# Substitutions in a minibinder against a mycobacterial nucleotidyltransferase domain

A protein surface crowded with charged side chains is a difficult binding site, because every polar group that a binder covers gives up water and needs a suitable partner in return. The site studied here, on a nucleotidyltransferase domain-containing protein from Mycobacteriaceae, mixed acidic and basic residues with a few hydrophobic ones. All structures and binding outcomes below were computed, and no affinity was measured.

Target sequence: MTVALLSFGPHEIIADEFADLPGAEQVIIFGSWAARYAGQPGPPPDDIDVLVIGDASRQQVFDAADRAERRLGRPVNPEQTKPARWEDPRDSSLLIEVEQRPFLTAYSRANR

Starting binder, 73 residues: MLEKELEELIERYRDALDDLDFAYYVFKVYKPQRGRLTEKTKKNAKKKFSMILNELKNLRKKIEEKIEKILSQ

Folding the sequences together gives this model.
């Protein structure tokens, strides 16, 4: 069970669909899926929350999310922020929440 | 300094407007598959819009306070 999740998990599909977005520097999975992946107890997640860090076009971000949803059979909910804001969230309630809970990096341009 | 603090508040205001634009784009462009996703998307969007609008309101108040201090010098 655990091996199947790691081998064919949603994070690989997210990385595959978002990796080639021009301007996407990093792609984060957060929310309940990331919490379950990290071992926190809770209900199985119905959807996958994704944060795109970079200035990829809105259209490309949503197109990638749509492609990922079709492959996963589950909704992919994209969010987007600038790299400077990710590094210094200030009072951003979204980014504060993301950083306070489990998340994982599905793709990073620096790790290509 | 008051001027640096004001610049930071203005930048946070721009960030919140960008968040609002992104949230609006969900309803304008994204074509989710079907009713179950639509209800969840609607619930999440209502919560998100409320949070962003509240943040914009709070930032506006802080910006006004800083401007008043600058003008009173």
């Amino acid at each position: 069970m655990t091996v199947a999740l790691l081998s064919f998990g949603p994070h690989e599909i997210i990385a595959d669909e978002f990796a080639d977005l021009p301007g996407a520097e990093q792609v984060i999975i957060f929310g309940s899926w990331a919490a379950r992946y990290a071992g926190q107890p809770g209900p199985p997640p119905d959807d996958i929350d994704v944060l795109v860090i970079g200035d990829a076009s809105r259209q490309q971000v949503f197109d990638a999310a749509d492609r990922a949803e079709r492959r996963l059979g589950r909704p992919v909910n994209p969010e987007q922020t600038k790299p400077a804001r990710w590094e210094d969230p200030r009072d951003s309630s979204l980014l504060i929440e993301v950083e306070q809970r489990p998340f994982l990096t599905a793709y990073s341009r620096a790790n290509r | 300094m008051l001027e640096k603090e004001l610049e930071e508040l203005i930048e946070r205001y721009r960030d919140a407007l960008d968040d609002l634009d992104f949230a609006y784009y969900v309803f304008k462009v994204y074509k989710p598959q079907r009713g179950r996703l639509t209800e969840k998307t609607k619930k999440n969007a209502k919560k998100k819009f409320s949070m962003i609008l509240n943040e914009l309101k709070n930032l506006r108040k802080k910006i006004e306070e800083k401007i008043e201090k600058i003008l009173s010098q």

The starting binder, mainly two helices joined by a loop, had no reliable modelled pose. Each variant was made from the best design so far, called the reference, and compared with it. Residues belong to the binder unless labelled as the target's.

## D15E and F22Q

These substitutions lengthened an acid and replaced an aromatic ring with an amide in helix 1, where no contacts could yet be assigned. Introduced into the reference, they produced no net change in predicted binding. The variant also lacked a reliable pose and was not kept.

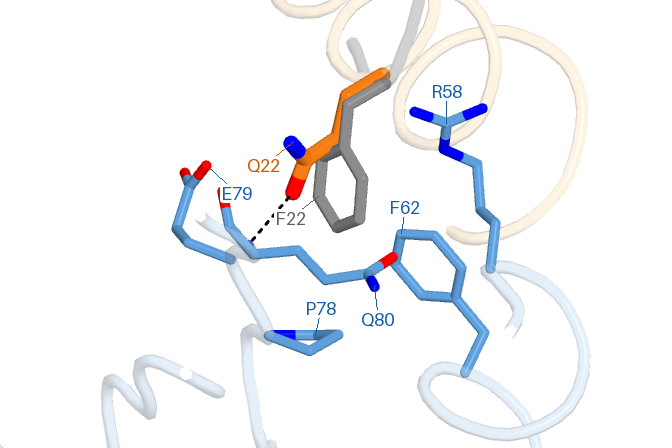
F22Q is shown with target R58, F62, P78, E79 and Q80, with the old side chain gray, the new one orange and target residues blue. The close-ups each come from a single predicted structure, whose polar contacts are dashed; the text goes by what most predictions agree on, which may be fewer bonds.

## K48R

K48, in helix 2, likewise had no assignable contacts. The K48R substitution boosted predicted affinity and was carried forward. The binder now had a defined pose, with R48 forming a salt bridge to target E79 and packing against target L94. Since lysine is also positive, the gain probably reflected arginine's longer reach and flat guanidinium group, which can both hydrogen-bond and pack.

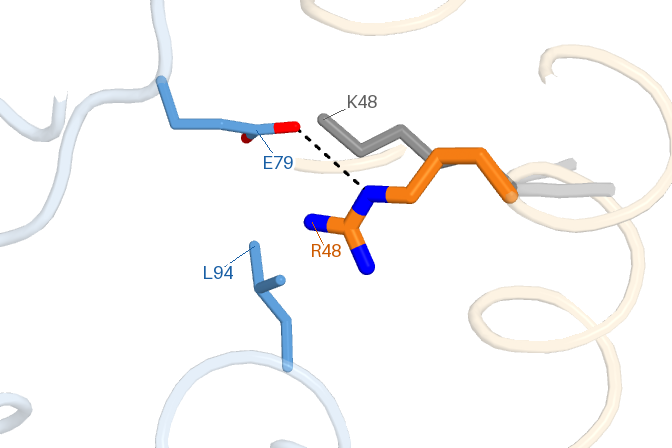
K48R is shown with target E79 and L94.

## E55D

E55, in helix 2, lay against target D91 and S92 and hydrogen-bonded to the backbone of target S93. Per the model, E55D greatly boosted affinity, and it entered the reference. D55 packed against target S92 and S93, kept the backbone bond and added one to the S93 side chain. The shorter acid apparently placed its carboxylate where it could engage both parts of that serine.

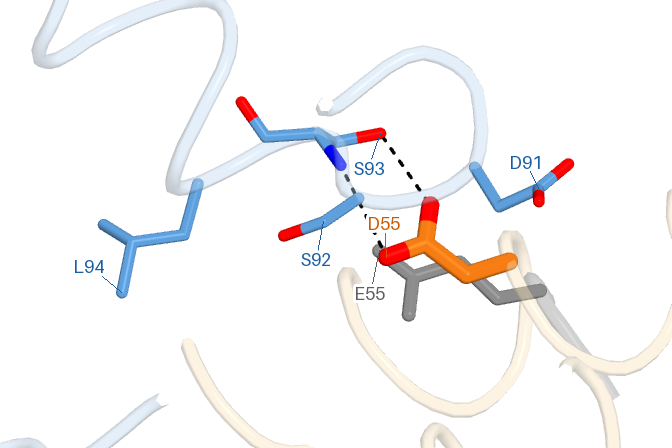
E55D is shown with target D91, S92, S93 and L94.

## R12E and M51Q

R12, in helix 1, rested against target R90 and D91, pairing with the acid despite the positive charge nearby. M51, in helix 2, packed against target S93 and L94. The double variant was a weaker predicted binder and was set aside. E12 hydrogen-bonded to the backbone of target D91 but faced its negative charge, while Q51 kept the packing and bonded to target E97. The charge reversal may have been costly, although neither substitution was isolated and contacts also shifted elsewhere.

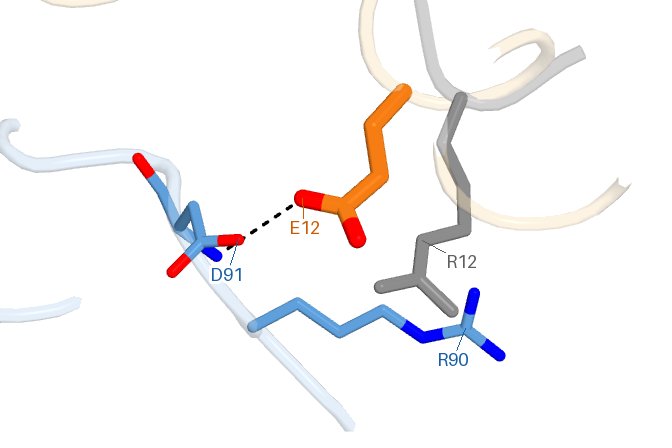
R12E is shown with target R90 and D91.

## Q33E and D55E

Q33, in helix 1, had no persistent partner, whereas D55 bonded to the backbone and side chain of target S93. When introduced into this binder, Q33E and D55E severely impaired predicted binding and were dropped. E33 also lacked a partner, and E55 retained only the backbone bond. Given the earlier single substitution at 55, the longer acid was the likelier cause.

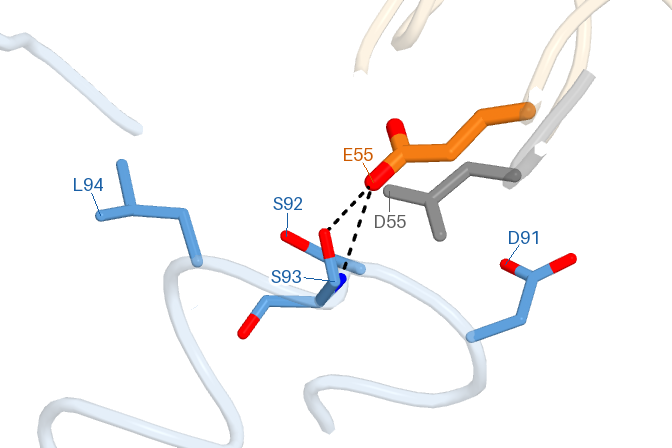
D55E is shown with target D91, S92, S93 and L94.

## R12K and R36E

R12 paired with target D91, while R36, in the loop, packed against target E69 and P75 and formed a salt bridge with E69. Per the model, binding after R12K and R36E moved neither up nor down, and the reference stood. K12 paired with target D88 and D91, suggesting that lysine could stand in for arginine here. E36 sat near the like charge of target E69 with no evident net penalty.

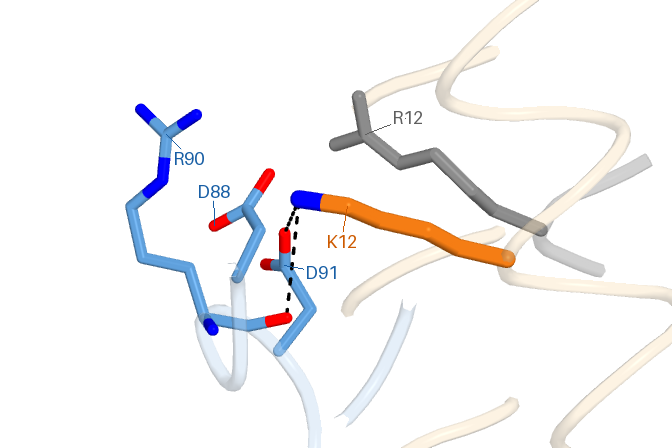
R12K is shown with target D88, R90 and D91.

## K28I and R36E

K28, in helix 1, had no lasting target contact, and R36 paired with target E69. Together, K28I and R36E produced no net change in modelled binding and were not retained. I28 found no partner either. E36 approached target D66 and E69 but formed a salt bridge with target R70, which may have offset the repulsion.

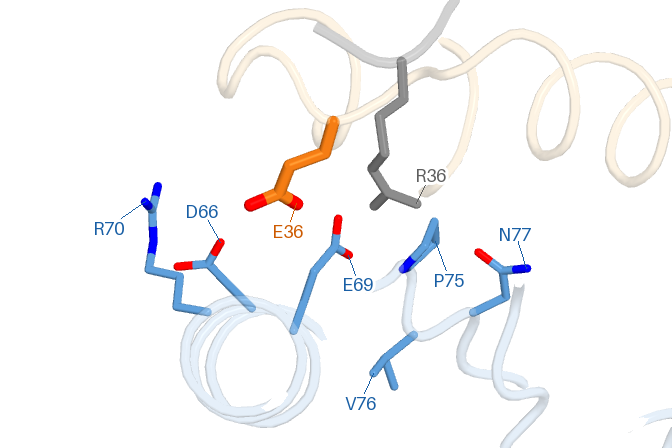
R36E is shown with target D66, E69, R70, P75, V76 and N77.

## K40N

K40, in helix 2, formed a salt bridge with target D46. K40N spared predicted affinity, leaving the reference unchanged. N40 only grazed target D47, so the lost ion pair had probably contributed little, as is common for those exposed to water.

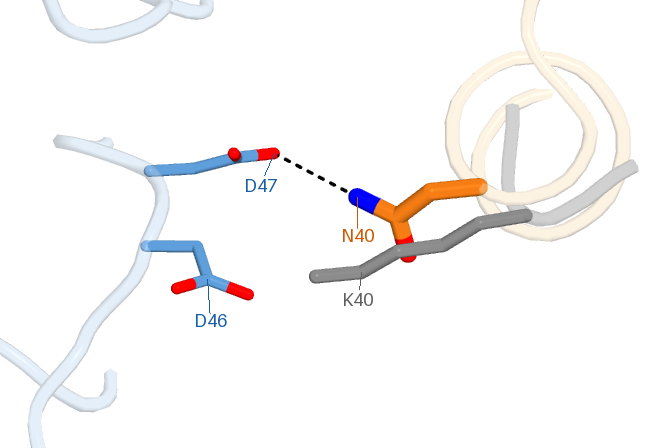
K40N is shown with target D46 and D47.

## Y25I and M51F

Y25, in helix 1, lay against target F62, and M51 against target S93 and L94. Per the model, Y25I and M51F together lowered affinity, and neither was kept. I25 packed against target R58 and F62, but F51 lost target L94 and scarcely reached S93. A rigid ring may have fitted less well than flexible methionine, though the loss could not be assigned to either substitution.

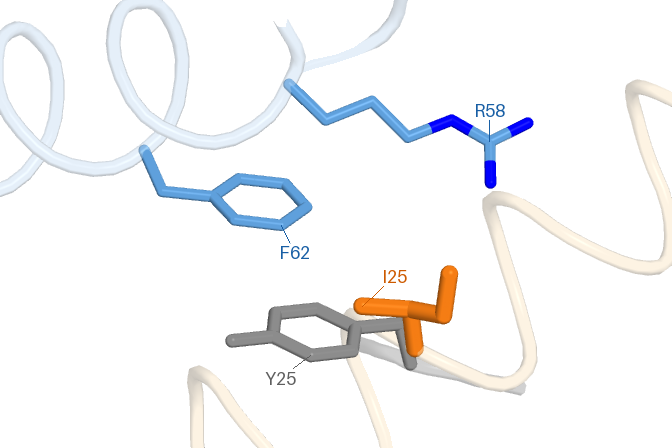
Y25I is shown with target R58 and F62.

## D55S

D55 packed against target S92 and S93 and hydrogen-bonded to the latter. As a variant of the reference, D55S was a much weaker predicted binder and was discarded. S55 held no stable contact, and helix 1 rearranged its pairings. Serine was probably too short to replace the carboxylate.

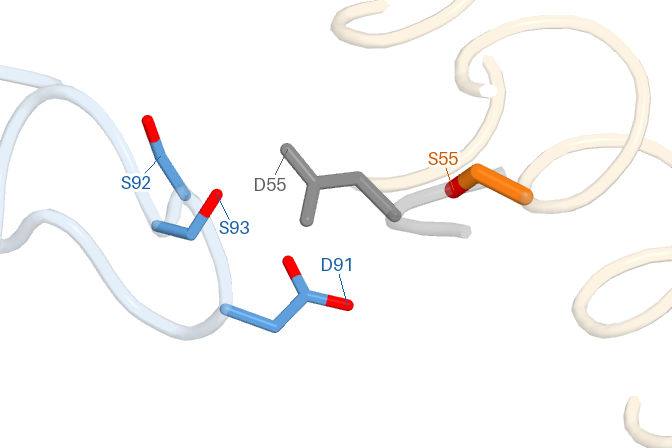
D55S is shown with target D91, S92 and S93.

## R36E and D55E

R36 paired with target E69, and D55 bonded to target S93. When introduced together, R36E and D55E sharply impaired predicted binding and were rejected. No reliable pose remained. Because R36E had been tolerated in other combinations, suspicion again fell on glutamate at 55.

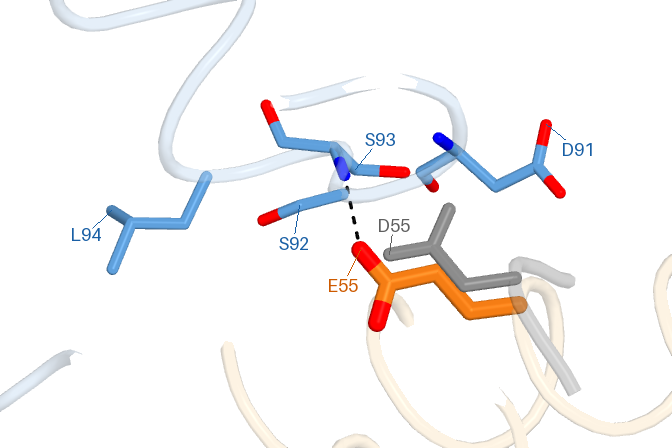
D55E is shown with target D91, S92, S93 and L94.

## L59K

L59, in helix 2, packed against target D91. Per the model, binding after L59K moved steeply downward, so leucine stayed. Although lysine might have paired with that acid, the variant had no dependable pose to explain the result. Leucine may have supplied close packing that a charged side chain could not.

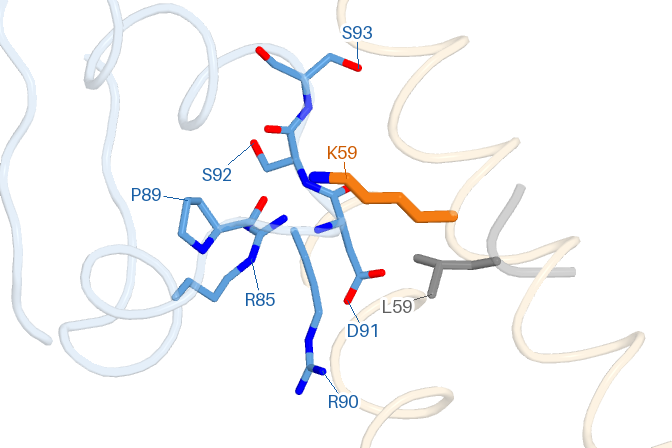
L59K is shown with target R85, P89, R90, D91, S92 and S93, the variant being laid onto the earlier design's pose.

## E11K and D55N

E11, in helix 1, formed a salt bridge with target K82, and D55 engaged target S93. Introduced into the reference, E11K and D55N produced a large loss in predicted binding and were not adopted. K11 lay near the like charge of target R90, and N55 left target S93 and only brushed D91. Asparagine matches aspartate in size, so charge may matter at 55, but the reversal at 11 could also have been responsible.

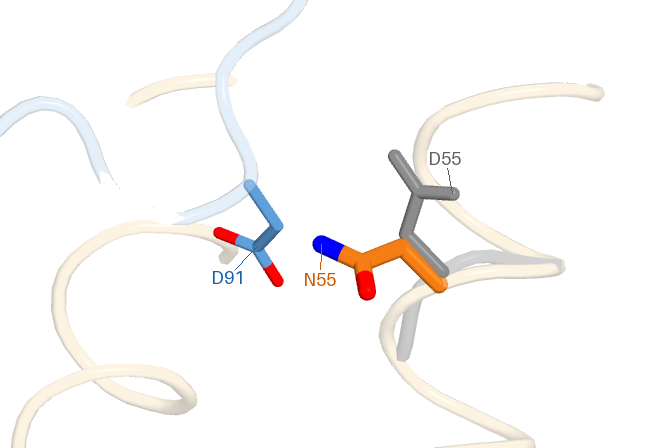
D55N is shown with target D91, the old binder being laid onto the new pose.

## R36I

R36 contacted target P75 and paired with target E69. R36I left predicted affinity essentially intact, and the reference stood. I36 made no sustained contact, but R34 took over the salt bridge to target E69 and K40 paired with target D47. Neighbouring bases thus appeared able to compensate.

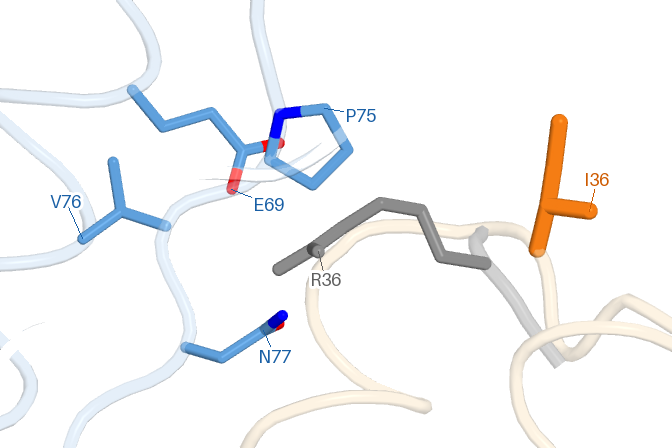
R36I is shown with target E69, P75, V76 and N77.

## R48F

R48 paired with target E79 and packed against target L94. Per the model, R48F greatly lowered affinity, and arginine was retained. F48 packed against both residues but could not form the salt bridge, suggesting that bulk was insufficient beside this carboxylate.

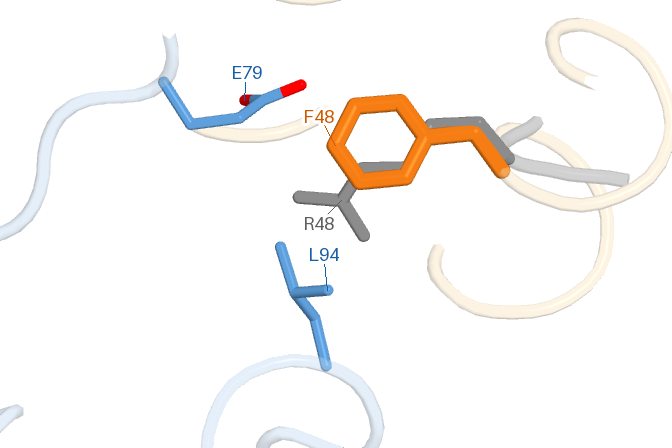
R48F is shown with target E79 and L94.

## K31Y and P32K

In helix 1, K31 hydrogen-bonded to target N77, while P32 had no regular partner. The K31Y, P32K variant was a stronger predicted binder and became the reference. Y31 kept a bond to target N77, and K32 made no persistent contact. Nearby, V29 gained packing on target F62, R34 bonded to its backbone, and Y25 reached target R58. Removing proline may have let the helix settle against the target, but the tyrosine could equally have contributed.

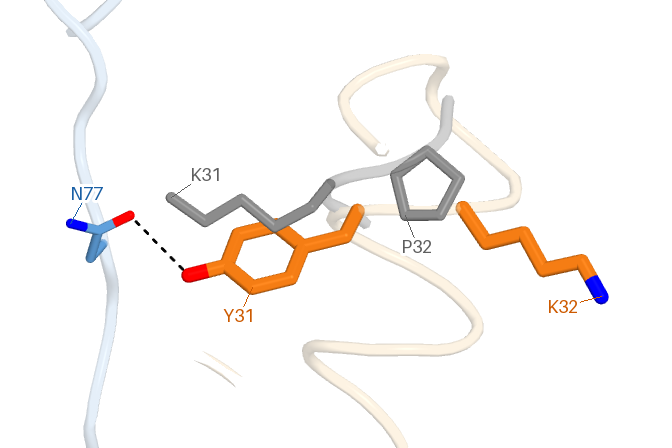
K31Y and P32K are shown with target N77.

## A16E

A16, in helix 1, lay just within reach of target R85. When introduced into this binder, A16E had no appreciable effect on predicted binding and was not kept. Both E16 and D15 gained salt bridges to target R85, whose benefit may have been cancelled by the cost of shedding water.

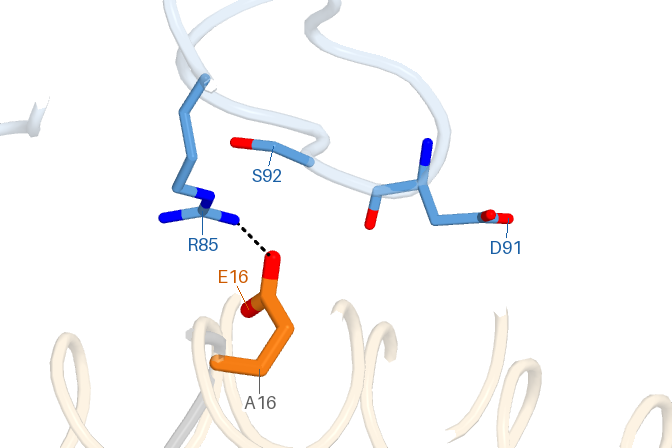
A16E is shown with target R85, D91 and S92.

## N44F and R48M

N44, in helix 2, lightly touched target D47 and N77, while R48 paired with target E79. Per the model, binding after N44F and R48M moved far downward, and both were dropped. F44 only skimmed target E79, and M48 packed against target E79 and L94 without a salt bridge. This echoed R48F, although a cost from N44F could not be excluded.

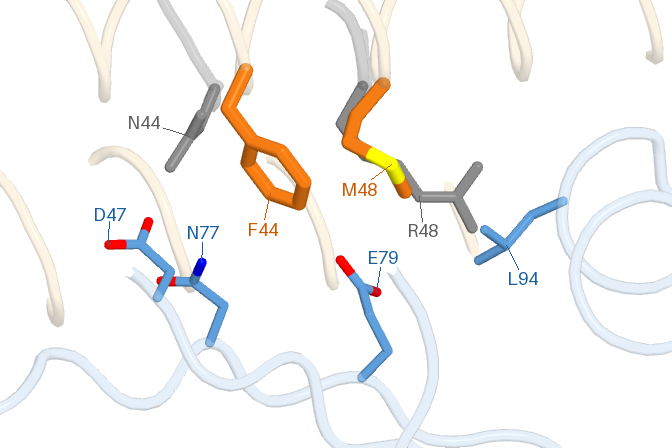
R48M and N44F are shown with target D47, N77, E79 and L94.

## L9K and R12H

In helix 1, L9 made marginal contact with target D91, and R12 paired with it. L9K and R12H produced a large loss in predicted binding and were set aside. With no reliable pose, contacts could not explain the loss. Shorter, mostly neutral histidine may have forfeited the salt bridge, or lysine may have disturbed packing between the binder's helices.

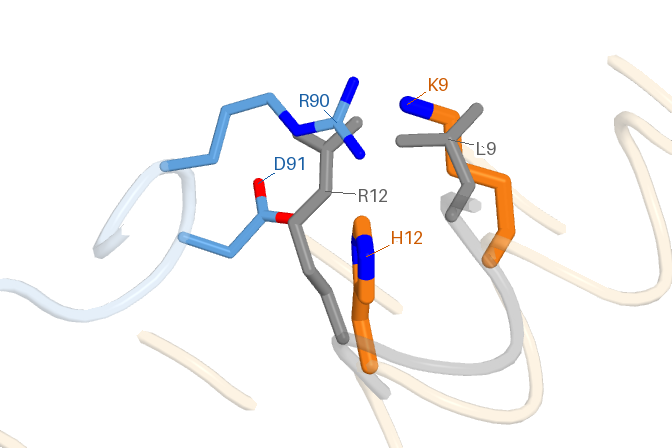
R12H and L9K are shown with target R90 and D91.

## The final design

The best design carried K31Y, P32K, K48R and E55D. It had a confidently modelled interface and was predicted to bind far better than the start.

Final sequence: MLEKELEELIERYRDALDDLDFAYYVFKVYYKQRGRLTEKTKKNAKKRFSMILNDLKNLRKKIEEKIEKILSQ

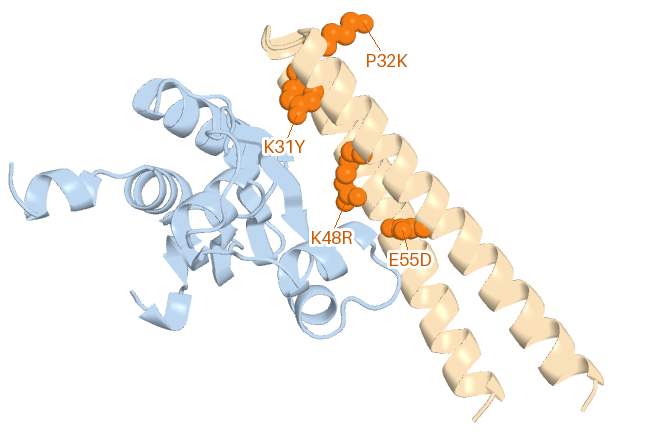
The final complex is shown with the target pale blue, the binder pale orange and side chains that differ from the start as orange spheres.

## What the predictions favored

The clearest preferences lay in helix 2: arginine at 48 against target E79 and L94, aspartate at 55 bonding to target S93, and leucine at 59 against target D91. Methionine at 51 and a base at 12 also seemed suitable, on evidence from paired substitutions only.

In helix 1, F22, Y25, V26, V29 and Y30 covered target F62 with aromatic and aliphatic side chains, and Y31 with K32 was preferred to the original pair. E11, D15, D19 and D21 met the target's basic K82, R85 and R58, while R34 met its acidic D63 and D66, although these contacts were not tested individually. Salt bridges from positions 16, 36 and 40 made little predicted difference.

The predictions argued against hydrophobic replacements at 48, lysine at 59, and a longer or uncharged side chain at 55. Overall, they favored hydrophobic cover for target F62 and polar side chains of the appropriate length and shape at target E79 and S93.